Reading a nanobody interface on a Tomitella ATP-binding protein

A phenylalanine stands out on the helical surface considered here, an aromatic ring in a site that mixes hydrophobic and charged side chains. The target is an ATP-binding protein from Tomitella, possibly just one domain of it, and the binder is a nanobody. Every structure and ranking here is computed, so statements about binding are predictions, not measurements.

Target sequence: MYLATEPEVLDHRGPVSLTLDAASSQAPVARSVAETLAILYGFGLDEVADVKLAVDEACAQLERSVADIPSITMEMEVRRFVMSVSVSAELPDGTEVRETGFGWHVLHTLTDNAQVRVDESEPHNTARRWSITFTKSSGVTE

Starting nanobody: EVQLVESGGGLVQAGGSLRLSCVASGITSRMLYSAWYRQPPGNERDWVATIVRDSTYYADSVKGRFTVSRDNAKNTLYLQMNSLEPEDTATYYCWDGLERIWGQGTLVTVSS

Modelled complex:
């Protein structure tokens, strides 16, 4: 009897990481890169639009949390036709990124799974890394 | 070029109804992520309602009275406004998230 190995490299792309310094007009760059990558990853028009808007909103959620955000990092990759996206920033102690409100509803509607994460390791400084992560499955490539 | 054009505003008595339309032209926007905002005289622009794919969301002040909907074949976003109150008086703006554009606005005046 033949046992096939798992096809782990099919449609594996990335990861790609983008860091945007200083707080002006950063979301438009992130959404443009996300749009380009989603197209290159083979996603259909509807999925590309969803990812683009989700990245836009994720950036806004982090920017809304502080007066001056020093930088935002976006990471994207695809495995087995599922795109994984992480948008993160180091935010000062006392900051909270909440999974509530209108913007969070948009993220939930546009993505398969969205959540906020924060590093639980004891901070050696006055900031912790907060991430908004989500996935998006391709309906076109299946 | 892409434009959003609102229509259907006007003067209406309290308790009345209006339906606003927002037509997208220029590009085949499906209006998948679109919203209505309003700006009362002398105030900031406030969110009213949003449609994201098949889901709709409403500000508390309009829940149960306003309905947002979309006709993809016509590239048109609608806002049905019922049980209008004088506090609903505002210029109403259509917004599209994919194109990040605003319409020019349509004035709604609700009189007693």
């Amino acid at each position: 009897m033949y046992l096939a190995t798992e096809p782990e490299v099919l449609d594996h792309r990335g990861p790609v990481s983008l860091t945007l310094d200083a707080a002006s007009s950063q979301a438009p760059v992130a959404r443009s890169v996300a749009e380009t990558l989603a197209i290159l990853y083979g996603f259909g028009l509807d999925e590309v639009a969803d990812v683009k808007l989700a990245v836009d909103e994720a950036c806004a959620q982090l920017e809304r949390s502080v007066a001056d955000i020093p930088s935002i990092t976006m990471e994207m990759e695809v495995r087995r036709f599922v795109m994984s996206v992480s948008v993160s920033a180091e935010l000062p102690d006392g900051t909270e990124v909440r999974e509530t409100g209108f913007g969070w509803h948009v993220l939930h509607t546009l993505t398969d799974n969205a959540q906020v994460r924060v590093d639980e390791s004891e901070p050696h400084n006055t900031a912790r890394r907060w991430s908004i992560t989500f996935t998006k499955s391709s309906g076109v490539t299946e | 070029e892409v434009q959003l054009v609102e229509s259907g505003g006007g003067l209406v008595q309290a308790g009345g109804s209006l339906r606003l339309s927002c037509v997208a032209s220029g590009i085949t926007s499906r209006m998948l992520y679109s919203a209505w905002y309003r700006q009362p005289p002398g105030n900031e622009r406030d969110w009213v309602a949003t449609i994201v794919r098949d889901s709709t969301y409403y500000a508390d002040s309009v829940k149960g009275r306003f309905t947002v909907s979309r006709d993809n074949a016509k590239n048109t976003l609608y806002l049905q406004m019922n049980s209008l109150e004088p506090e609903d008086t505002a210029t109403y703006y259509c917004w599209d998230g994919l194109e990040r554009i605003w319409g020019q606005g349509t004035l709604v005046t609700v009189s007693s």

Residues are numbered sequentially along each chain, not by an antibody scheme. Each trial makes substitutions in the template, the best nanobody so far, and is compared with it.

Trial 1. The binder's Tyr33, in CDR1, rests against the target's Leu53 and Val106. What does Tyr33Phe do?

Result: The variant ranks worse and cannot be placed reliably on the target. Only the hydroxyl is removed, which suggests that it matters, although the template's contacts do not show why.

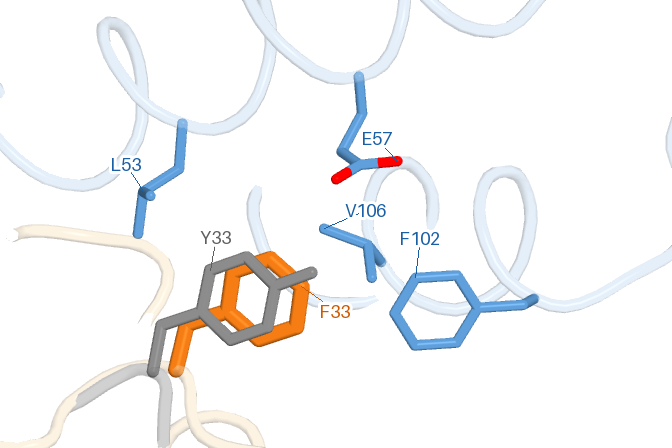
Tyr33Phe near the target's Leu53, Phe102 and Val106, with the old side chain gray, the new one orange and target residues blue. Dashes in these pictures mark polar contacts in a single prediction; the description keeps to bonds found in a majority of the models.

Trial 2. In CDR2, the binder's Arg53 lies against the target's Asp50 and forms a salt bridge with it, close to the like charge of the target's Lys136. How does Arg53Tyr fare?

Result: It ranks far worse, with no dependable pose. A large, neutral ring is probably a poor replacement beside the carboxylate.

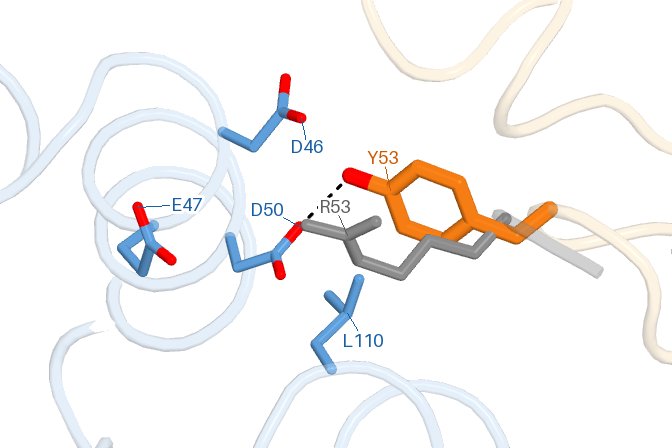
Arg53Tyr with the target's Asp46, Glu47, Asp50 and Leu110.

Trial 3. Tyr33Met replaces the ring that meets the target's Leu53 and Val106, while Arg53Val replaces the partner of the target's Asp50. What follows?

Result: The pair ranks far worse, and its placement is uncertain. Methionine lacks the ring and hydroxyl, and valine offers a carboxylate nothing polar. Either could be responsible.

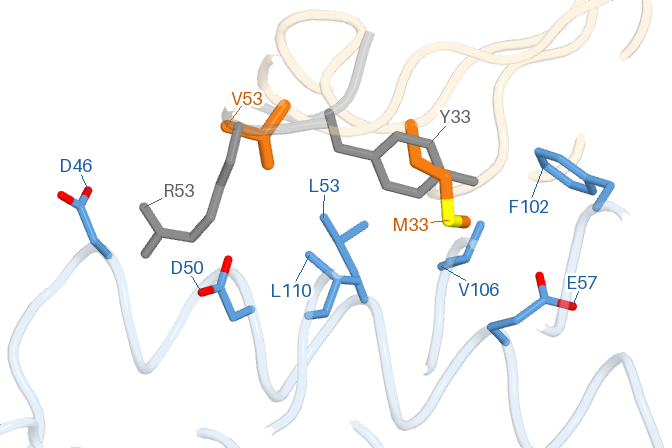
Tyr33Met and Arg53Val with the target's Asp50, Leu53, Phe102 and Val106.

Trial 4. The binder's Arg100, in CDR3, makes a salt bridge to the target's Asp56 but sits near the target's positive Arg31. What is the effect of Arg100Tyr?

Result: A worse ranking, with no trustworthy pose. Tyrosine removes both the repulsion and the salt bridge, and its rigid ring may fit badly between these charged residues.

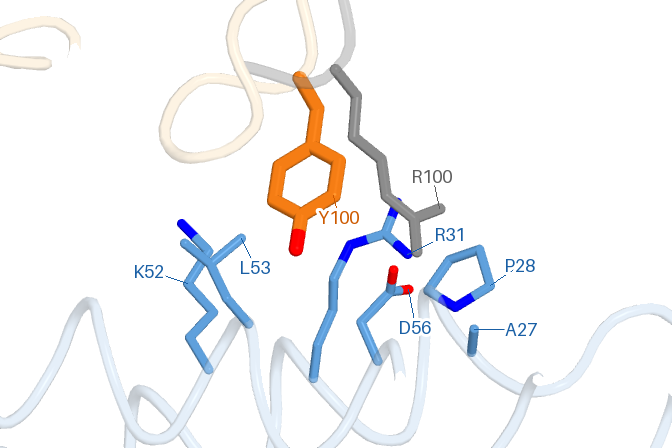
Arg100Tyr with the target's Arg31, Lys52, Leu53 and Asp56.

Trial 5. The binder's Val52, in CDR2, nestles against the target's Thr109 and Leu110. How does Val52Thr do together with Arg53Tyr, at the salt bridge to the target's Asp50?

Result: This variant ranks far worse and has no settled pose. Arg53Tyr does as much alone, so little can be learned about threonine.

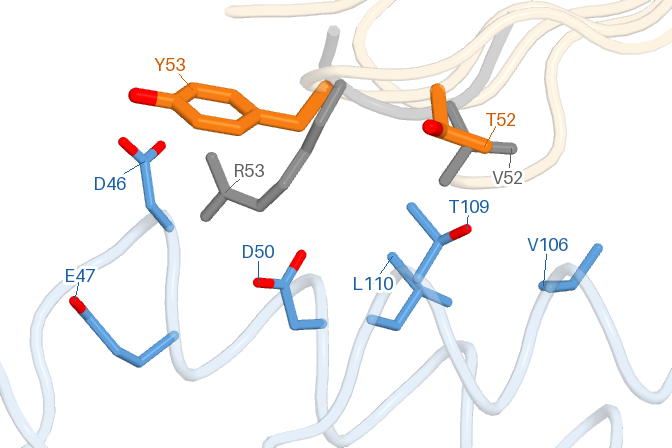
Val52Thr and Arg53Tyr, laid onto the template's pose, with the target's Asp50, Thr109 and Leu110.

Trial 6. What happens when Arg53Pro puts a small, rigid residue in place of the arginine paired with the target's Asp50?

Result: The design ranks far worse, and its position on the target is unresolved. Proline cannot donate a hydrogen bond and may also distort CDR2.

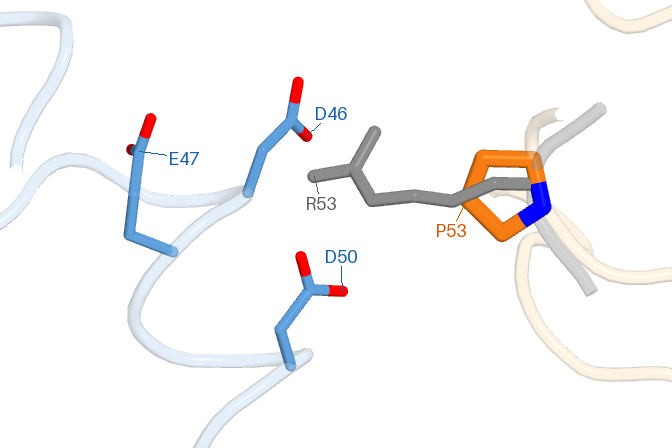
Arg53Pro, laid onto the template's pose, with the target's Asp46, Glu47 and Asp50.

Trial 7. Arg53Trp exchanges that same salt-bridging arginine for an indole with an NH donor. Where does it rank?

Result: Far worse, again without a reliable pose. As with tyrosine, a donor on a bulky ring is apparently not enough for the target's Asp50.

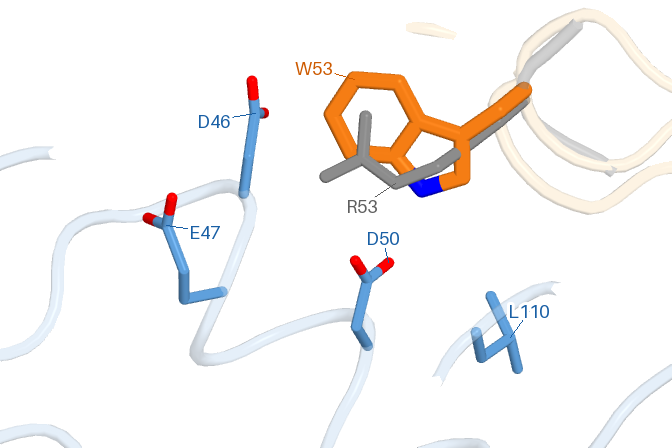
Arg53Trp, laid onto the template's pose, with the target's Asp46, Asp50 and Leu110.

Trial 8. The binder's Leu32, in CDR1, only grazes the target's Asp46. What does Leu32Ile change?

Result: The variant ranks better and becomes the template. Ile32 contacts the target's Leu53, so branching nearer the backbone seems to direct its hydrophobic surface toward a more suitable partner.

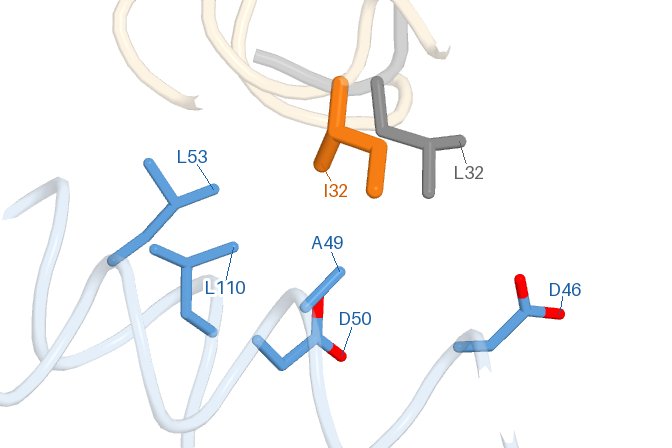
Leu32Ile with the target's Asp46, Ala49, Asp50 and Leu53.

Trial 9. The binder's Thr50, in CDR2, touches the target's Phe102, while Arg100 lies against the target's Arg31 and pairs with its Asp56. What comes of Thr50Gly with Arg100Pro?

Result: The ranking is about level, and the template stays. Gly50 scarcely reaches Phe102, and Pro100 keeps the Arg31 contact without either charge interaction. The binder's Tyr33 leaves the target's Phe102 and Val106 for its Leu110 and a hydrogen bond to its Asp50. The binder's Ala35 meets Phe102, and Ile32 loses the target's Leu53. Gains and losses may cancel.

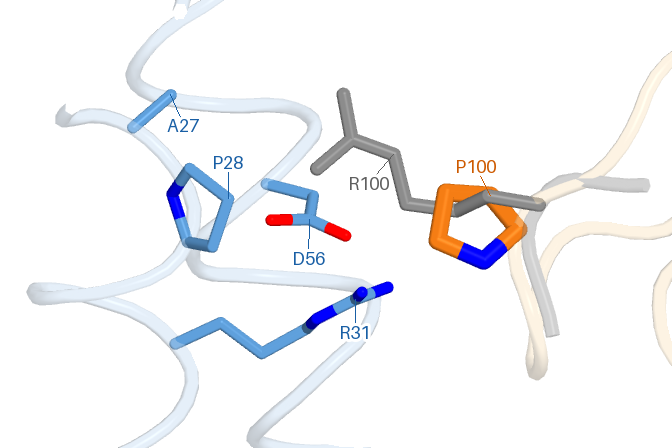
Arg100Pro with the target's Ala27, Pro28, Arg31 and Asp56.

Trial 10. The binder's Arg53 and Arg100 form salt bridges to the target's Asp50 and Asp56, near its Lys136 and Arg31 respectively. How do Arg53His and Arg100Gln perform together?

Result: They rank better, and both enter the template. His53 hydrogen-bonds to Asp50 and lies against it and the target's Thr109. Gln100 hydrogen-bonds to Asp56 and still touches Arg31, though the binder's Tyr33 loses contact with the target's Phe102. Keeping polar partners for both acids while shedding repulsion is a plausible explanation, but neither substitution can be credited alone.

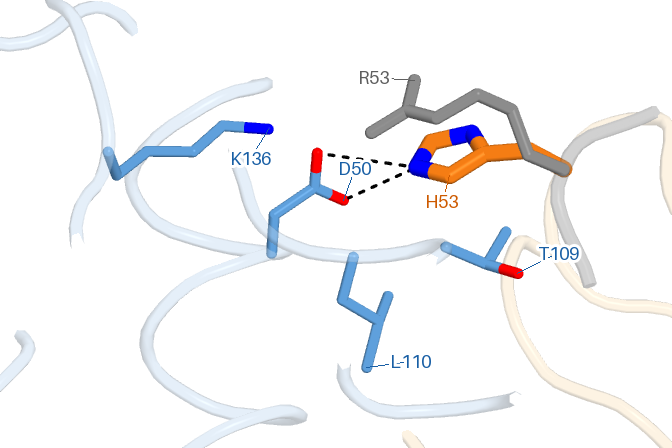
Arg53His with the target's Asp50, Thr109, Leu110 and Lys136.

Trial 11. In CDR3, the binder's Leu98 covers the target's Ala49 and Leu53, and its backbone hydrogen-bonds to the target's Arg31. What does Leu98Lys do?

Result: It ranks far worse and yields no credible pose. Lysine likely brings a charge onto a hydrophobic patch, close to the target's positive Arg31 and Lys52.

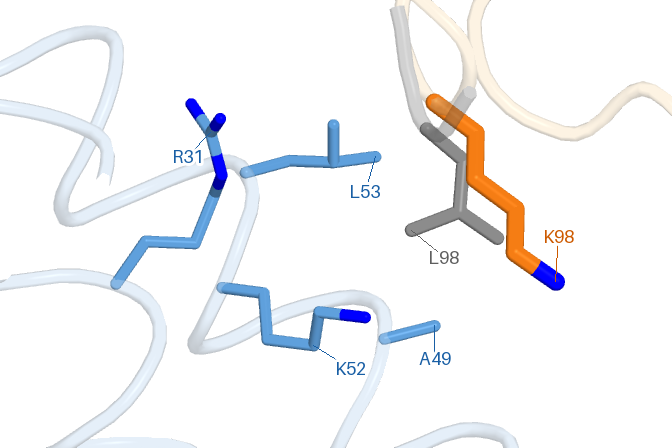
Leu98Lys with the target's Arg31, Ala49, Lys52 and Leu53.

Trial 12. The binder's Ile32 sits against the target's Leu53. How does Ile32Met compare?

Result: Methionine ranks worse, touching the target's Ala49 instead. Like the original leucine, it misses Leu53, which suggests that shape matters here beyond hydrophobicity.

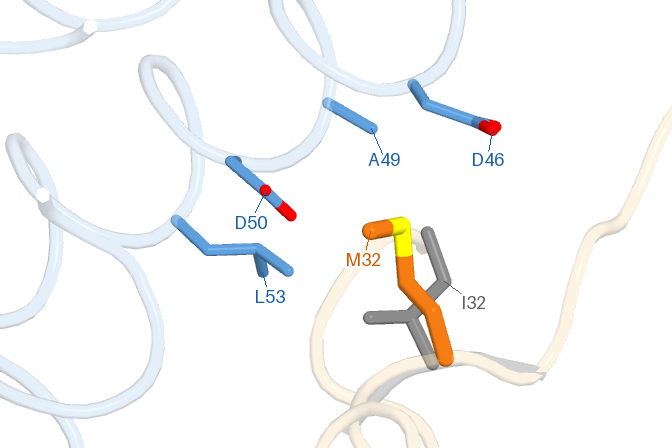
Ile32Met with the target's Asp46, Ala49, Asp50 and Leu53.

Trial 13. The binder's Tyr57, in CDR2, meets the target's Phe102 and His105 and hydrogen-bonds to its Thr109. Gln100 touches the target's Arg31 and bonds to its Asp56. What about Tyr57Val with Gln100Phe?

Result: The combination ranks far worse, leaving the pose in doubt. Neither new side chain can form hydrogen bonds, and valine has much less reach than tyrosine. Their separate effects are unknown.

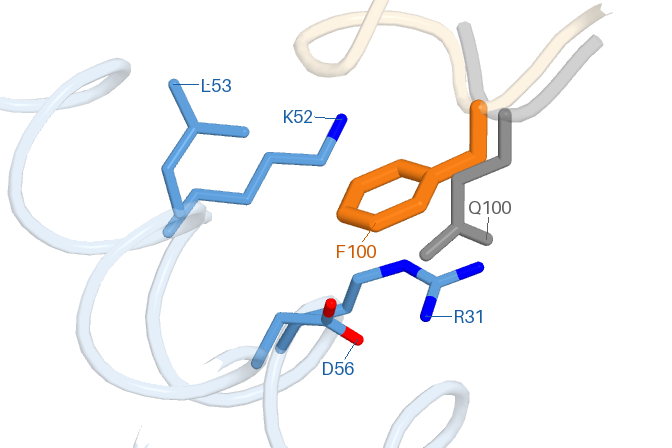
Gln100Phe with the target's Arg31, Lys52, Leu53 and Asp56.

Trial 14. The binder's His53 bonds to the target's Asp50 and touches its Thr109, while Gly97, in CDR3, skims the target's Arg31, Leu53 and Asp56. What do His53Arg and Gly97Ala do?

Result: The ranking hardly moves, so the template is kept. Arg53 restores the salt bridge and retains the Thr109 contact, and Ala97 touches as lightly as glycine. The binder's Tyr33 regains the target's Phe102, but Gln100 loses its bond to Asp56. Both arginine and histidine appear workable at position 53.

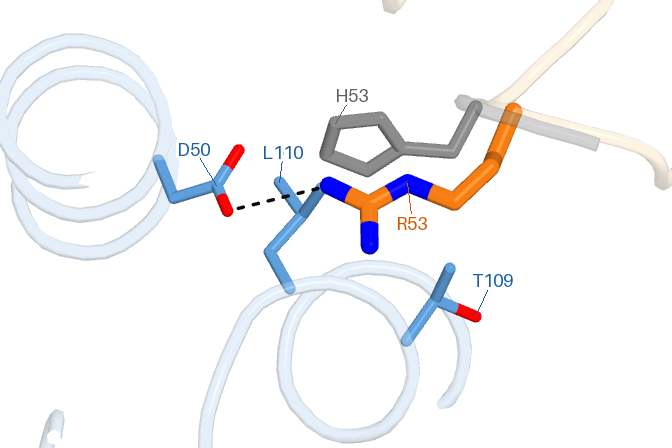
His53Arg with the target's Asp50, Thr109 and Leu110.

Trial 15. The binder's Thr50 still rests on the target's Phe102. What is the outcome of Thr50Ala?

Result: Alanine ranks better and is carried forward. It keeps the Phe102 contact, and the binder's Tyr33 now reaches that ring too. A methyl group may leave the ring room while still touching it, which glycine hardly does.

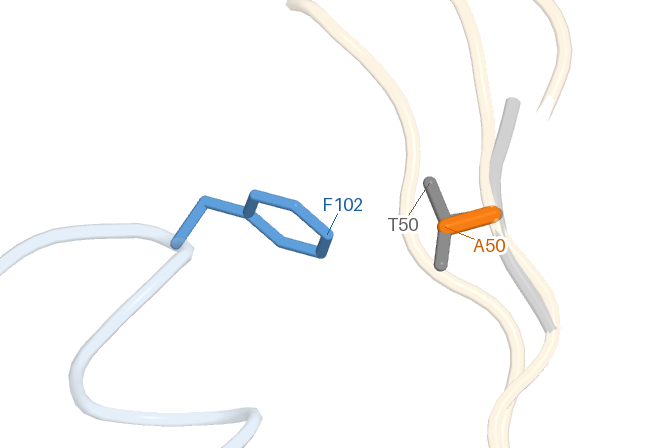
Thr50Ala with the target's Phe102.

Trial 16. In this template, the backbone of the binder's Gly97 hydrogen-bonds to the target's Arg31. How does Gly97Ile fare?

Result: It ranks far worse. Ile97 contacts the target's Leu53, but the backbone bond disappears and Ile32 loses Leu53. The binder's Tyr33 shifts from the target's Phe102 and Val106 to its Ala49 and Asp50, hydrogen-bonding to the latter. The added bulk seems to displace established contacts.

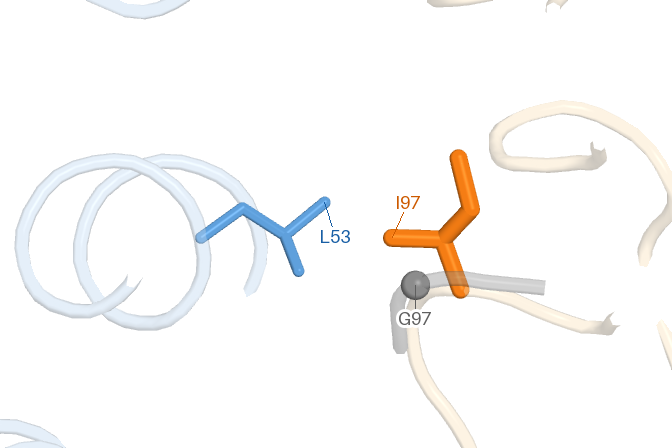
Gly97Ile with the target's Leu53.

The best design is that of trial 15, carrying Leu32Ile, Thr50Ala, Arg53His and Arg100Gln. It ranks far better than the start, and its interface is predicted with confidence.

Final nanobody: EVQLVESGGGLVQAGGSLRLSCVASGITSRMIYSAWYRQPPGNERDWVAAIVHDSTYYADSVKGRFTVSRDNAKNTLYLQMNSLEPEDTATYYCWDGLEQIWGQGTLVTVSS

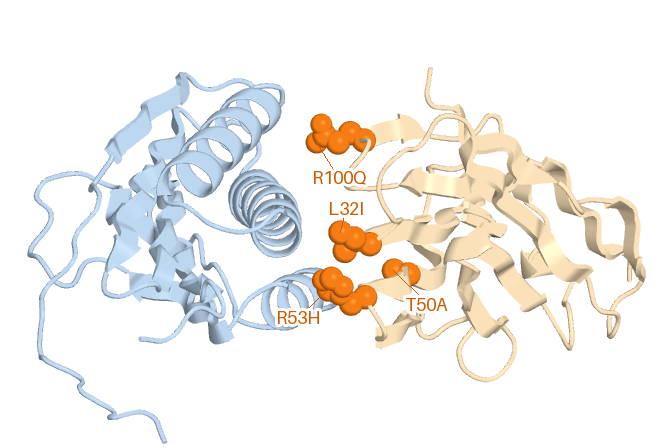
The final complex, with the target pale blue, the binder pale orange and the side chains that differ from the start as orange spheres.

The predictions favor a hydrophobic center with polar edges. The target's Leu53 takes the binder's Ile32, Tyr33 and Leu98, while its Phe102 takes Tyr33, the framework's Trp47, a small Ala50 and Tyr57. Val52 covers the target's Thr109 and Leu110, and Tyr57 adds a hydrogen bond to Thr109. At the edges, the models favor histidine or arginine at binder position 53 for the target's Asp50, glutamine at 100 for its Asp56, and a small residue at 97, where glycine joins Leu98 in backbone bonding to its Arg31. They argue against removing Tyr33's hydroxyl, and against methionine at binder position 32, tyrosine, tryptophan or proline at 53, bulk at 97, lysine at 98 and aromatic rings at 100.